Engineer: The target is RNA 2',3'-cyclic phosphodiesterase from Burkholderiales: MTRLFVALDLPPAVAAGLALLQPSSCAGLRLTRTADLHLTLHFIGEAGVAPMAQALQAVRAPPFSLRLAGLGSFRARDGSHMLWAGVEPNAALLALHEAVGLALAGTGFQPDARRYHPHITLARCKPDLPATVVSAFLAQSAGLDWPELAVTGFALYSSITDSAGAQYRREQWFPLAGAAGKI

The starting minibinder has 66 residues: MSEELREYALRKFREYMAQQGVVPKEADIRMTVHPAGTKGFVEVEYDDPDSDEVITTTIPADFEPQ

A model of the two together, with the target as the first chain:
């Protein structure tokens, strides 16, 4: 079984800008590849692609815009960190997250009851990484200004984790109502 | 930290957490000011009692020249 998640793609210019904020690669630091940068809507886990894709075709939502805002981290109990870029509060994003969750729940999937923290993961840090790497990353928040980005669809992804990290495959793309191009 | 900056940072952090359905208690929030000339940020650390993770976010802020 492949591990699945539902996410928003990033425009290439936004992904390139986020990649410039990543710390320099070093031992204990795993950077998200620029092509793999995304905004997760739902993590599914091991599941069949066809039934999840079928359920997601029922999702209806208008296109919307969102803006990135701020840099942050999650620190786990083991001392590991995830470095991320945040998203300004956005009601349309939350509505899409809910609509996708309801569609997935119809397959028997149980959405995570924990709250949704919209974010784009930029790097993962092992516990022994110097705290100065995290603080230098966060310090880049000063003076950042992000353009709005258009959300015209979402995608179902599969991931395979190997010794080089996660590799993502876009299984199917789902346009939002009124978005250009598609079946 | 000036009271105005503190209130601004707290409001922005509460807005961020509200989209997640969370009303953070002030006692669980720690804020550190990081000036950088007329630009800087407030580092907000939240130790969520209902989570196994500590959340740190940054709120960009303008600083008046001294």
């Amino acid at each position: 079984m492949t591990r699945l998640f539902v996410a928003l793609d990033l425009p290439p210019a936004v992904a390139a800008g986020l990649a410039l904020l990543q710390p320099s690669s070093c031992a204990g630091l795993r950077l998200t590849r620029t092509a793999d940068l995304h905004l997760t809507l739902h993590f599914i886990g091991e599941a069949g692609v066809a039934p999840m894709a079928q359920a997601l075709q029922a999702v209806r939502a208008p296109p919307f815009s969102l803006r990135l805002a701020g840099l942050g981290s999650f620190r786990a109990r083991d001392g590991s960190h995830m470095l991320w870029a945040g998203v300004e509060p956005n009601a349309a994003l939350l509505a899409l997250h809910e609509a996708v969750g309801l569609a997935l729940a119809g397959t028997g999937f149980q959405p995570d009851a924990r709250r949704y923290h919209p974010h784009i993961t930029l790097a993962r840090c092992k516990p022994d990484l110097p705290a100065t790497v995290v603080s230098a990353f966060l310090a880049q928040s000063a003076g950042l200004d992000w353009p709005e980005l258009a959300v015209t669809g979402f995608a179902l992804y599969s991931s395979i984790t190997d010794s080089a990290g996660a590799q993502y495959r876009r299984e199917q793309w789902f346009p939002l109502a009124g978005a250009a191009g598609k079946i | 930290m000036s009271e105005e900056l503190r209130e601004y940072a707290l409001r922005k952090f509460r807005e961020y957490m509200a989209q997640q359905g969370v009303v953070p208690k002030e006692a669980d929030i720690r804020m550190t000011v990081h000036p950088a000339g007329t630009k800087g940020f407030v580092e907000v650390e939240y130790d969520d009692p209902d989570s196994d993770e500590v959340i740190t976010t940054t709120i960009p802020a303008d600083f008046e020249p001294q």

Where do they meet?

Analyst: The binder's third strand pairs with a target strand, Val54, Thr56 and Thr58 making backbone hydrogen bonds to the target's Arg75, Ser73 and Leu71. The binder's first helix lies against target Pro89 and the loop from Arg115 to His117, while its Phe41 rests on the target between Leu138 and Ala142. Every structure and outcome here is a computed prediction, with no laboratory measurement behind it. Each design mutates the best binder so far, the incumbent, and is compared with it.

Engineer: What comes of tyrosine 16 to phenylalanine with valine 22 to leucine?

Analyst: That design ranks worse. Tyr16 only grazes the target around Trp84 and Pro89, whereas Phe16 settles against target His117. Leu22 meets target Arg115 as valine does. These contacts don't explain the decline.

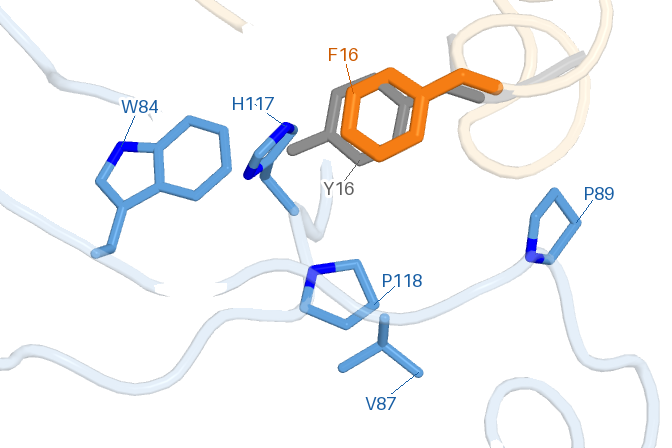
Tyrosine 16 to phenylalanine, with the old side chain gray, the new one orange, and target residues including Trp84, Pro89 and His117 blue. Each close-up shows one of several predicted models, with close polar atoms joined by dashes; the text follows the consensus of the predictions, so the two can differ.

Engineer: And valine 22 to phenylalanine with phenylalanine 41 to methionine?

Analyst: It ranks worse. Position 22 stays against target Arg115, but Met41 reaches only target Ala142, where the ring also covers Leu138, Ala139 and Ser141. A flexible chain may cover this patch less well, though either mutation could be responsible.

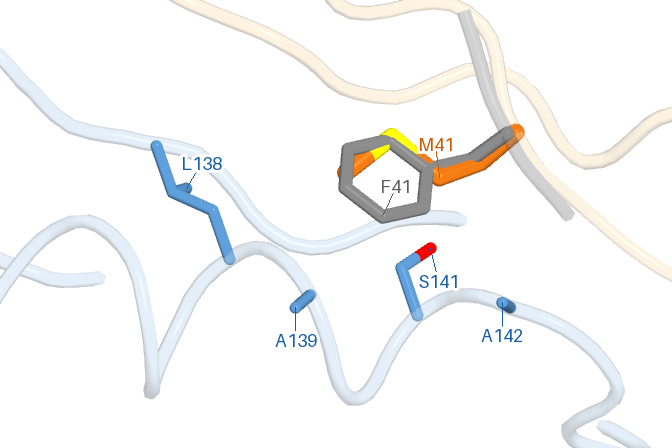
Phenylalanine 41 to methionine, beside target Leu138, Ala139, Ser141 and Ala142.

Engineer: How about glutamate 43 to aspartate and threonine 56 to aspartate?

Analyst: The pair ranks far worse, and the binder can't be placed reliably. In the incumbent, Glu43 brushes target Leu138 and Thr56 pairs with target Ser73. Aspartate is a poor strand former, so it may unsettle either binder strand.

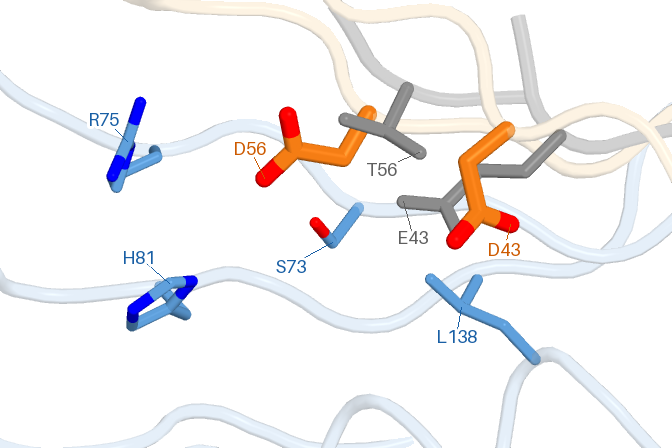
Threonine 56 and glutamate 43 to aspartate, with target Ser73, Arg75, His81 and Leu138.

Engineer: What about phenylalanine 41 to glutamine with isoleucine 55 to tyrosine?

Analyst: This ranks far worse, with no dependable model of the complex. Glutamine puts a polar group where the ring covers the target's Leu138 patch, and tyrosine may be too bulky where Ile55 meets target Phe74. Both explanations are inferences from the old contacts.

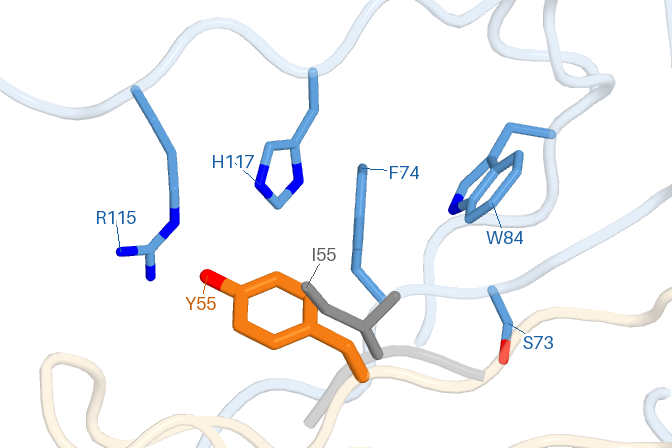
Isoleucine 55 to tyrosine, laid onto the incumbent's pose near target Phe74, Trp84 and His117.

Engineer: Serine 51 to lysine, together with valine 54 to tryptophan?

Analyst: The ranking is far worse, and the binder's position is uncertain. Ser51 has no stable contact, but Val54 both pairs with and leans on target Arg75. Tryptophan might disrupt that fit, or lysine might be repelled by this arginine-rich surface.

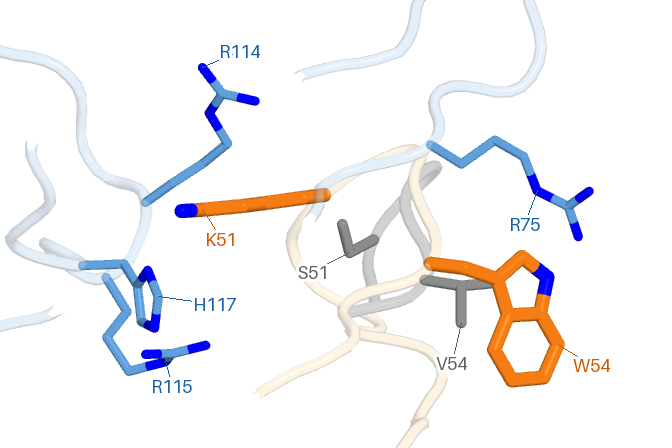
Valine 54 to tryptophan and serine 51 to lysine, with target Arg75, Arg114 and Arg115.

Engineer: How does glycine 40 to alanine fare with isoleucine 55 to threonine?

Analyst: It ranks worse, so the starting design is still the incumbent. Position 40 loses its faint touch on target Ala142, and binder Asp52 loses its salt bridge to target Arg77. Thr55 still meets target Phe74 but offers the ring less nonpolar surface, which may contribute.

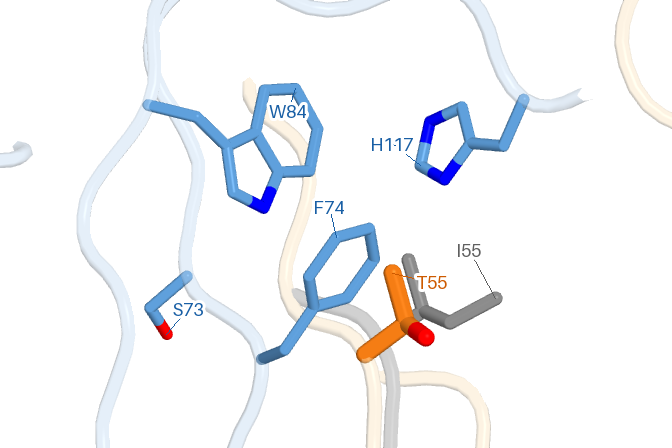
Isoleucine 55 to threonine, near target Ser73, Phe74, Trp84 and His117.

Engineer: What follows from serine 51 to threonine and glutamate 53 to leucine?

Analyst: The design ranks far better and becomes the incumbent. Glu53 lies against target Phe74, while Leu53 reaches Ala76 too, plausibly suiting that nonpolar patch better than a charge does. Thr51 just brushes target Arg115, and binder Gln20 gains a hydrogen bond to that arginine. The gain comes despite Phe41 leaving target Leu138 and Glu45 losing its salt bridge to target Arg75. Neither mutation is tested alone, so the credit belongs to the pair.

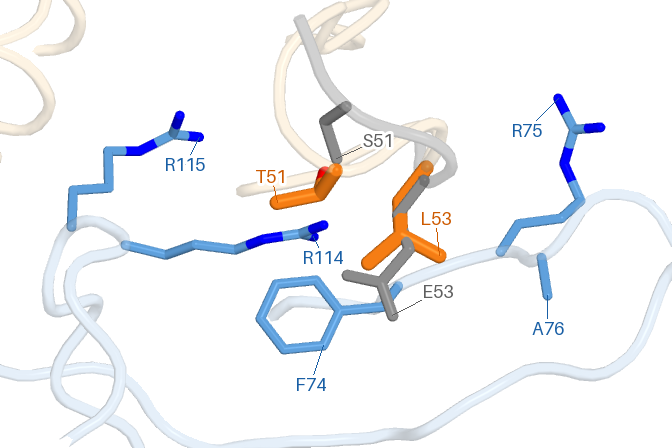
Glutamate 53 to leucine and serine 51 to threonine, with target Phe74, Ala76 and Arg115.

Engineer: From there, phenylalanine 41 to leucine and threonine 58 to tyrosine?

Analyst: That ranks far worse. Thr58 hydrogen bonds to the target's Leu71 backbone and Ser141, besides pairing backbone to backbone with Leu71. Tyr58 gives all that up and lies against target Leu138 and Ala139, while Leu41 loses Ser141. A new bond from binder Thr57 to Leu71 apparently doesn't compensate.

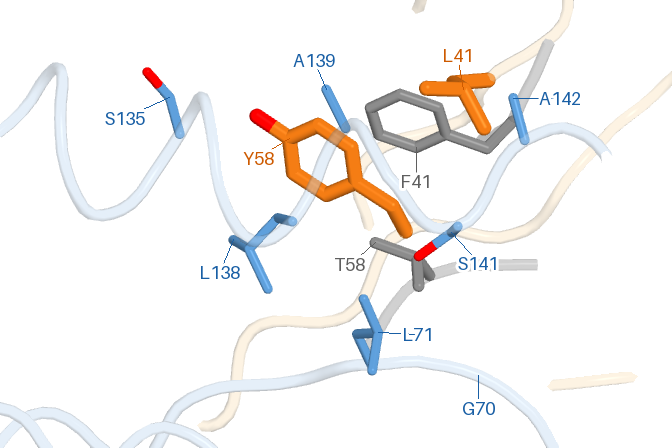
Threonine 58 to tyrosine and phenylalanine 41 to leucine, with target Leu71, Leu138, Ala139 and Ser141.

Engineer: And tyrosine 16 to alanine with glutamine 19 to methionine?

Analyst: It ranks about level, and the incumbent stays. Ala16 sits against target Pro89, which tyrosine only skims, and Met19 extends from Pro89 to Asn90 and Leu94. However, target Arg115 loses its hydrogen bond from binder Gln20 and a salt bridge from Asp50. Added packing may offset lost polar contacts.

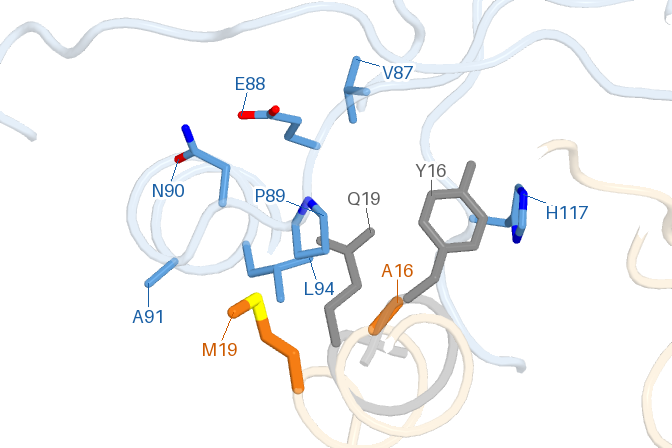
Glutamine 19 to methionine and tyrosine 16 to alanine, near target Pro89, Asn90 and Leu94.

Engineer: What about phenylalanine 41 to methionine with threonine 58 to methionine?

Analyst: Together they rank far worse. Met58 keeps the backbone pairing with target Leu71 but has no hydroxyl for the side-chain bonds to Leu71 and Ser141. Met41 loses target Ala139. Backbone pairing alone may be insufficient here, although the missing ring could also be costly.

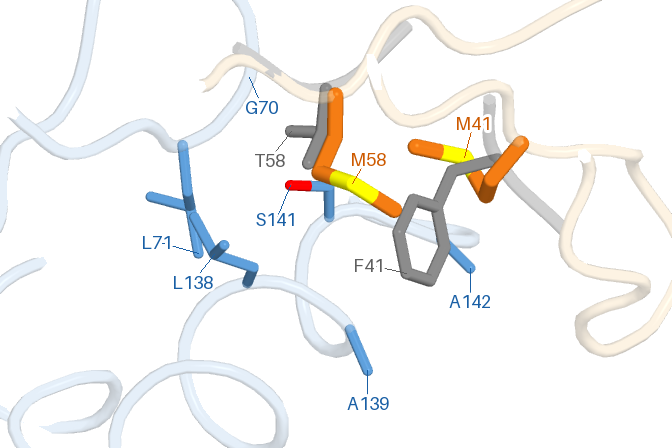
Threonine 58 and phenylalanine 41 to methionine, with target Leu71, Leu138, Ser141 and Ala142.

Engineer: Tyrosine 16 to leucine, along with threonine 56 to isoleucine?

Analyst: This design ranks better, and both mutations carry forward. Leu16 rests on target Pro89 in place of tyrosine's glancing contact. Ile56 keeps the backbone bond to target Ser73 and adds packing against Ser73 and Arg75, as suits a larger, strand-friendly side chain. Binder Ile55 also reaches target His117, though binder Arg30 now sits near the like charge of Arg75. Either mutation could supply the gain.

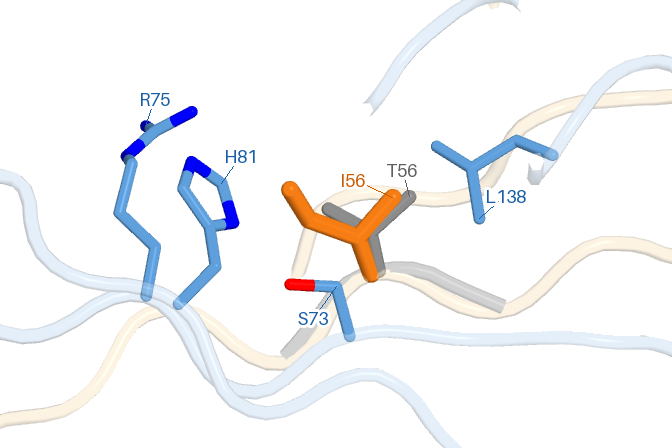
Threonine 56 to isoleucine, beside target Ser73, Arg75, His81 and Leu138.

Engineer: How do leucine 16 to tryptophan and aspartate 50 to proline compare?

Analyst: They rank worse. Trp16 keeps target Pro89 and adds Trp84, but Pro50 cannot make aspartate's salt bridge to target Arg115, and binder Gln20 loses hold of that arginine too. Those losses may outweigh the extra packing.

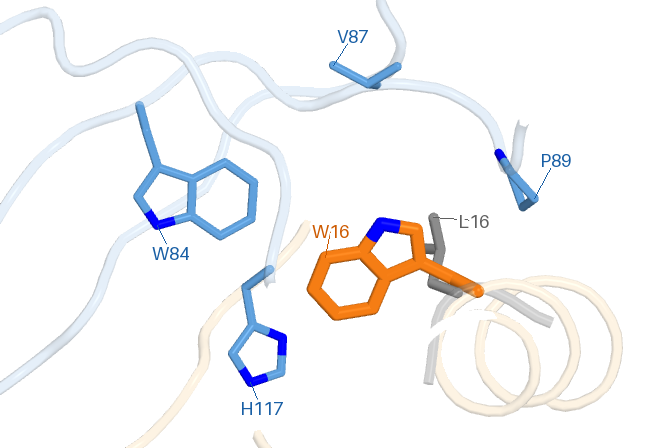
Leucine 16 to tryptophan, near target Trp84, Val87, Pro89 and His117.

Engineer: And histidine 34 to lysine with isoleucine 56 to threonine?

Analyst: The ranking is essentially unchanged, so the incumbent remains. Neither residue at 34 engages the target steadily. Thr56 keeps the backbone bond to target Ser73 and loses isoleucine's packing, while binder Arg30 is no longer close to target Arg75. Those effects may cancel, or the packing may matter little.

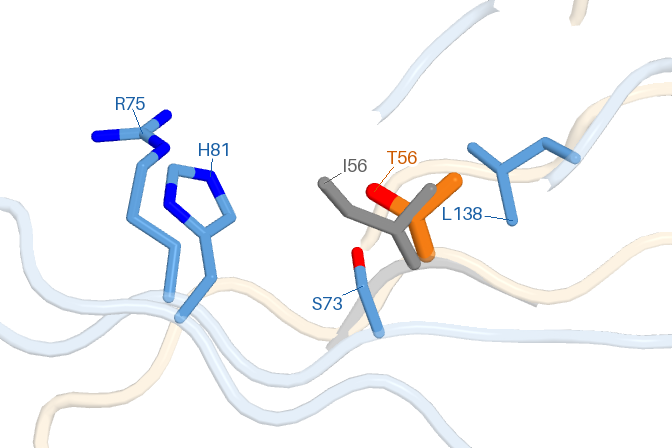
Isoleucine 56 to threonine, beside target Ser73 and Arg75.

Engineer: What if isoleucine 56 to threonine comes with phenylalanine 41 to leucine?

Analyst: Then the design ranks worse. Thr56 behaves as before, and since it is tolerated alongside Lys34, suspicion falls on Leu41. Leucine touches the same target residues as phenylalanine, Ala139, Ser141 and Ala142, so the contacts alone give no reason. The flat ring may simply fit them more closely.

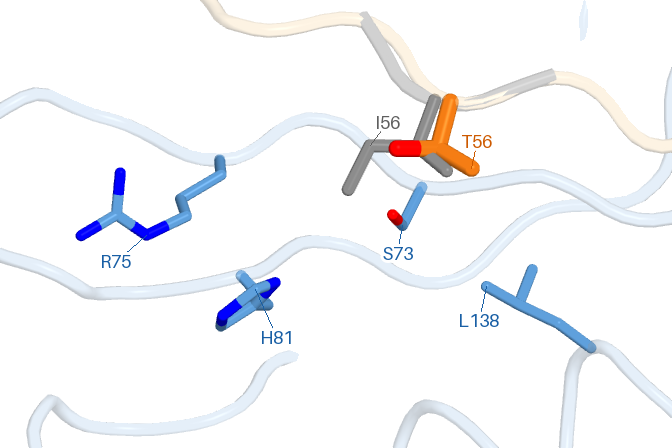
Isoleucine 56 to threonine, with target Ser73, Arg75, His81 and Leu138.

Engineer: What happens with glutamine 20 to histidine and aspartate 48 to glutamate?

Analyst: It ranks far worse. Gln20 lies along target Arg115, Tyr116 and His117, hydrogen bonding to the arginine and the histidine, whereas His20 retains only His117. Glu48 keeps the salt bridge to Arg115 and adds a bond to His117, but binder Asp50 loses its own bridge. The polar network around this loop seems sensitive to side-chain shape and reach.

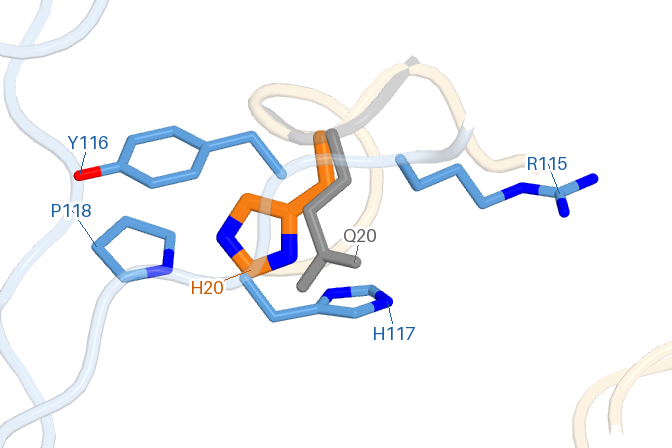
Glutamine 20 to histidine, beside target Arg115, Tyr116, His117 and Pro118.

Engineer: Glutamine 20 to phenylalanine, with isoleucine 56 to serine?

Analyst: This also ranks far worse. Phe20, whose ring cannot replace the amide's hydrogen bonds, trades glutamine's loop contacts for target Pro118. Ser56 keeps the backbone bond to target Ser73 without the packing, and binder Thr58 stops packing against target Leu71. Both regions may contribute.

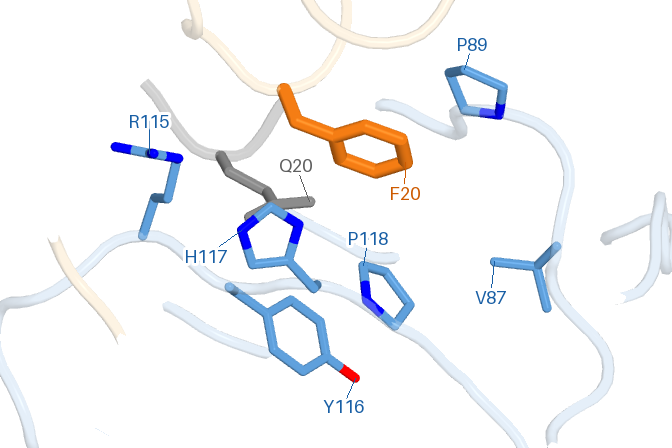
Glutamine 20 to phenylalanine, near target Arg115, Tyr116, His117 and Pro118.

Engineer: How about glutamine 20 to threonine and glycine 40 to tyrosine?

Analyst: That pair ranks worse. Thr20 still lies along target Arg115 to His117 but makes neither hydrogen bond, probably because it is too short. Tyr40, like glycine, hardly reaches target Ala142, and binder Ile55 loses target His117. Touching the loop may be no substitute for bonding to it.

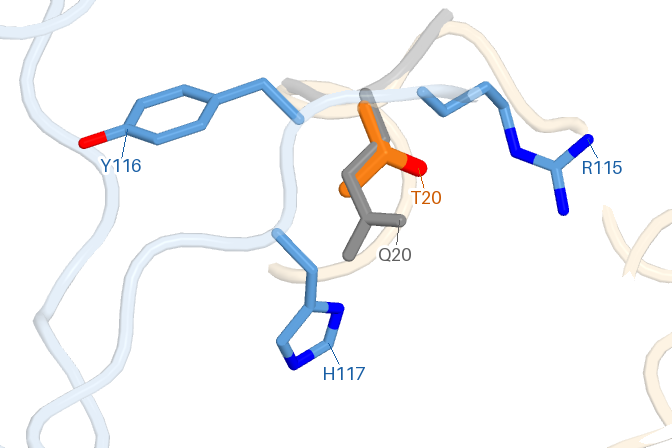
Glutamine 20 to threonine, beside target Arg115, Tyr116 and His117.

Engineer: And leucine 16 to lysine with arginine 30 to glutamine?

Analyst: The design ranks worse. Gln30 removes the like charge near target Arg75 and makes no stable contact of its own. Lys16 still meets target Pro89, but putting a charge against that nonpolar surface may cost more than the relieved repulsion returns.

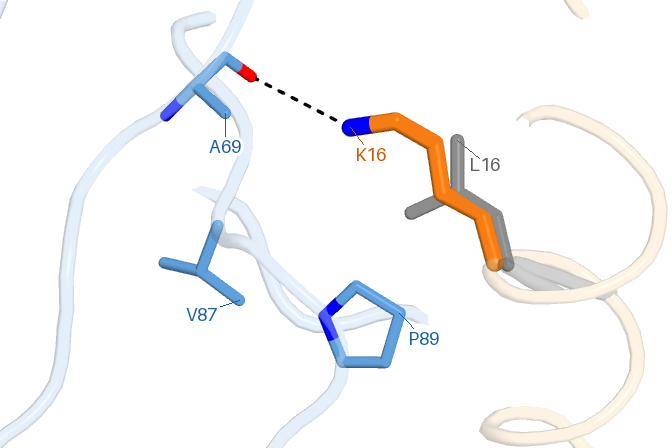
Leucine 16 to lysine, near target Ala69, Val87 and Pro89.

Engineer: Which design is best overall?

Analyst: The incumbent carrying tyrosine 16 to leucine, serine 51 to threonine, glutamate 53 to leucine and threonine 56 to isoleucine. It ranks far better than the start, and its interface is confidently predicted.

Its sequence is: MSEELREYALRKFRELMAQQGVVPKEADIRMTVHPAGTKGFVEVEYDDPDTDLVIITTIPADFEPQ

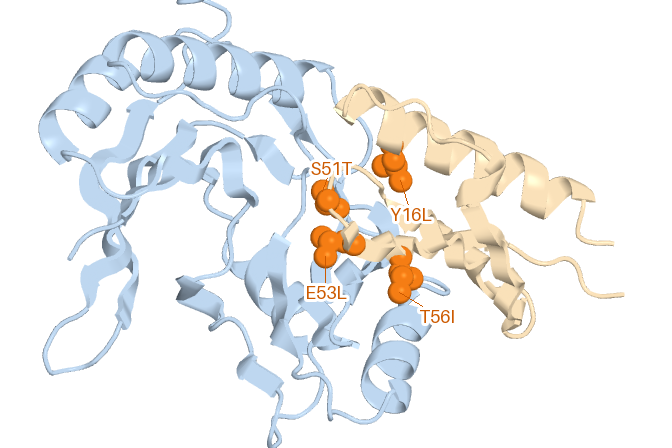
The whole final complex, with the target pale blue, the binder pale orange, and side chains that differ from the start as orange spheres.

Engineer: So what does this target want from a binder?

Analyst: The predictions favor a binder strand paired with target Leu71, Ser73 and Arg75. It carries nonpolar Leu53 and Ile55 against target Phe74, Val54 against Arg75, and isoleucine or threonine at 56. At one end they favor Thr58, whose hydroxyl bonds to target Leu71 and Ser141, with the ring of Phe41 nearby. On the binder's helix they favor leucine at 16 against target Pro89 and glutamine at 20 bonding to target Arg115 and His117. The binder's acidic Asp48 and Asp50 complement Arg115, and Asp52 complements target Arg77.

Because the mutations come in pairs, advice on any single position is an inference. With that caution, the predictions argue against replacing binder Gln20, Phe41 or Thr58, putting large aromatics at 54 or 55, placing a charge at 16 or aspartate at 56, and giving up the polar contacts around target Arg115.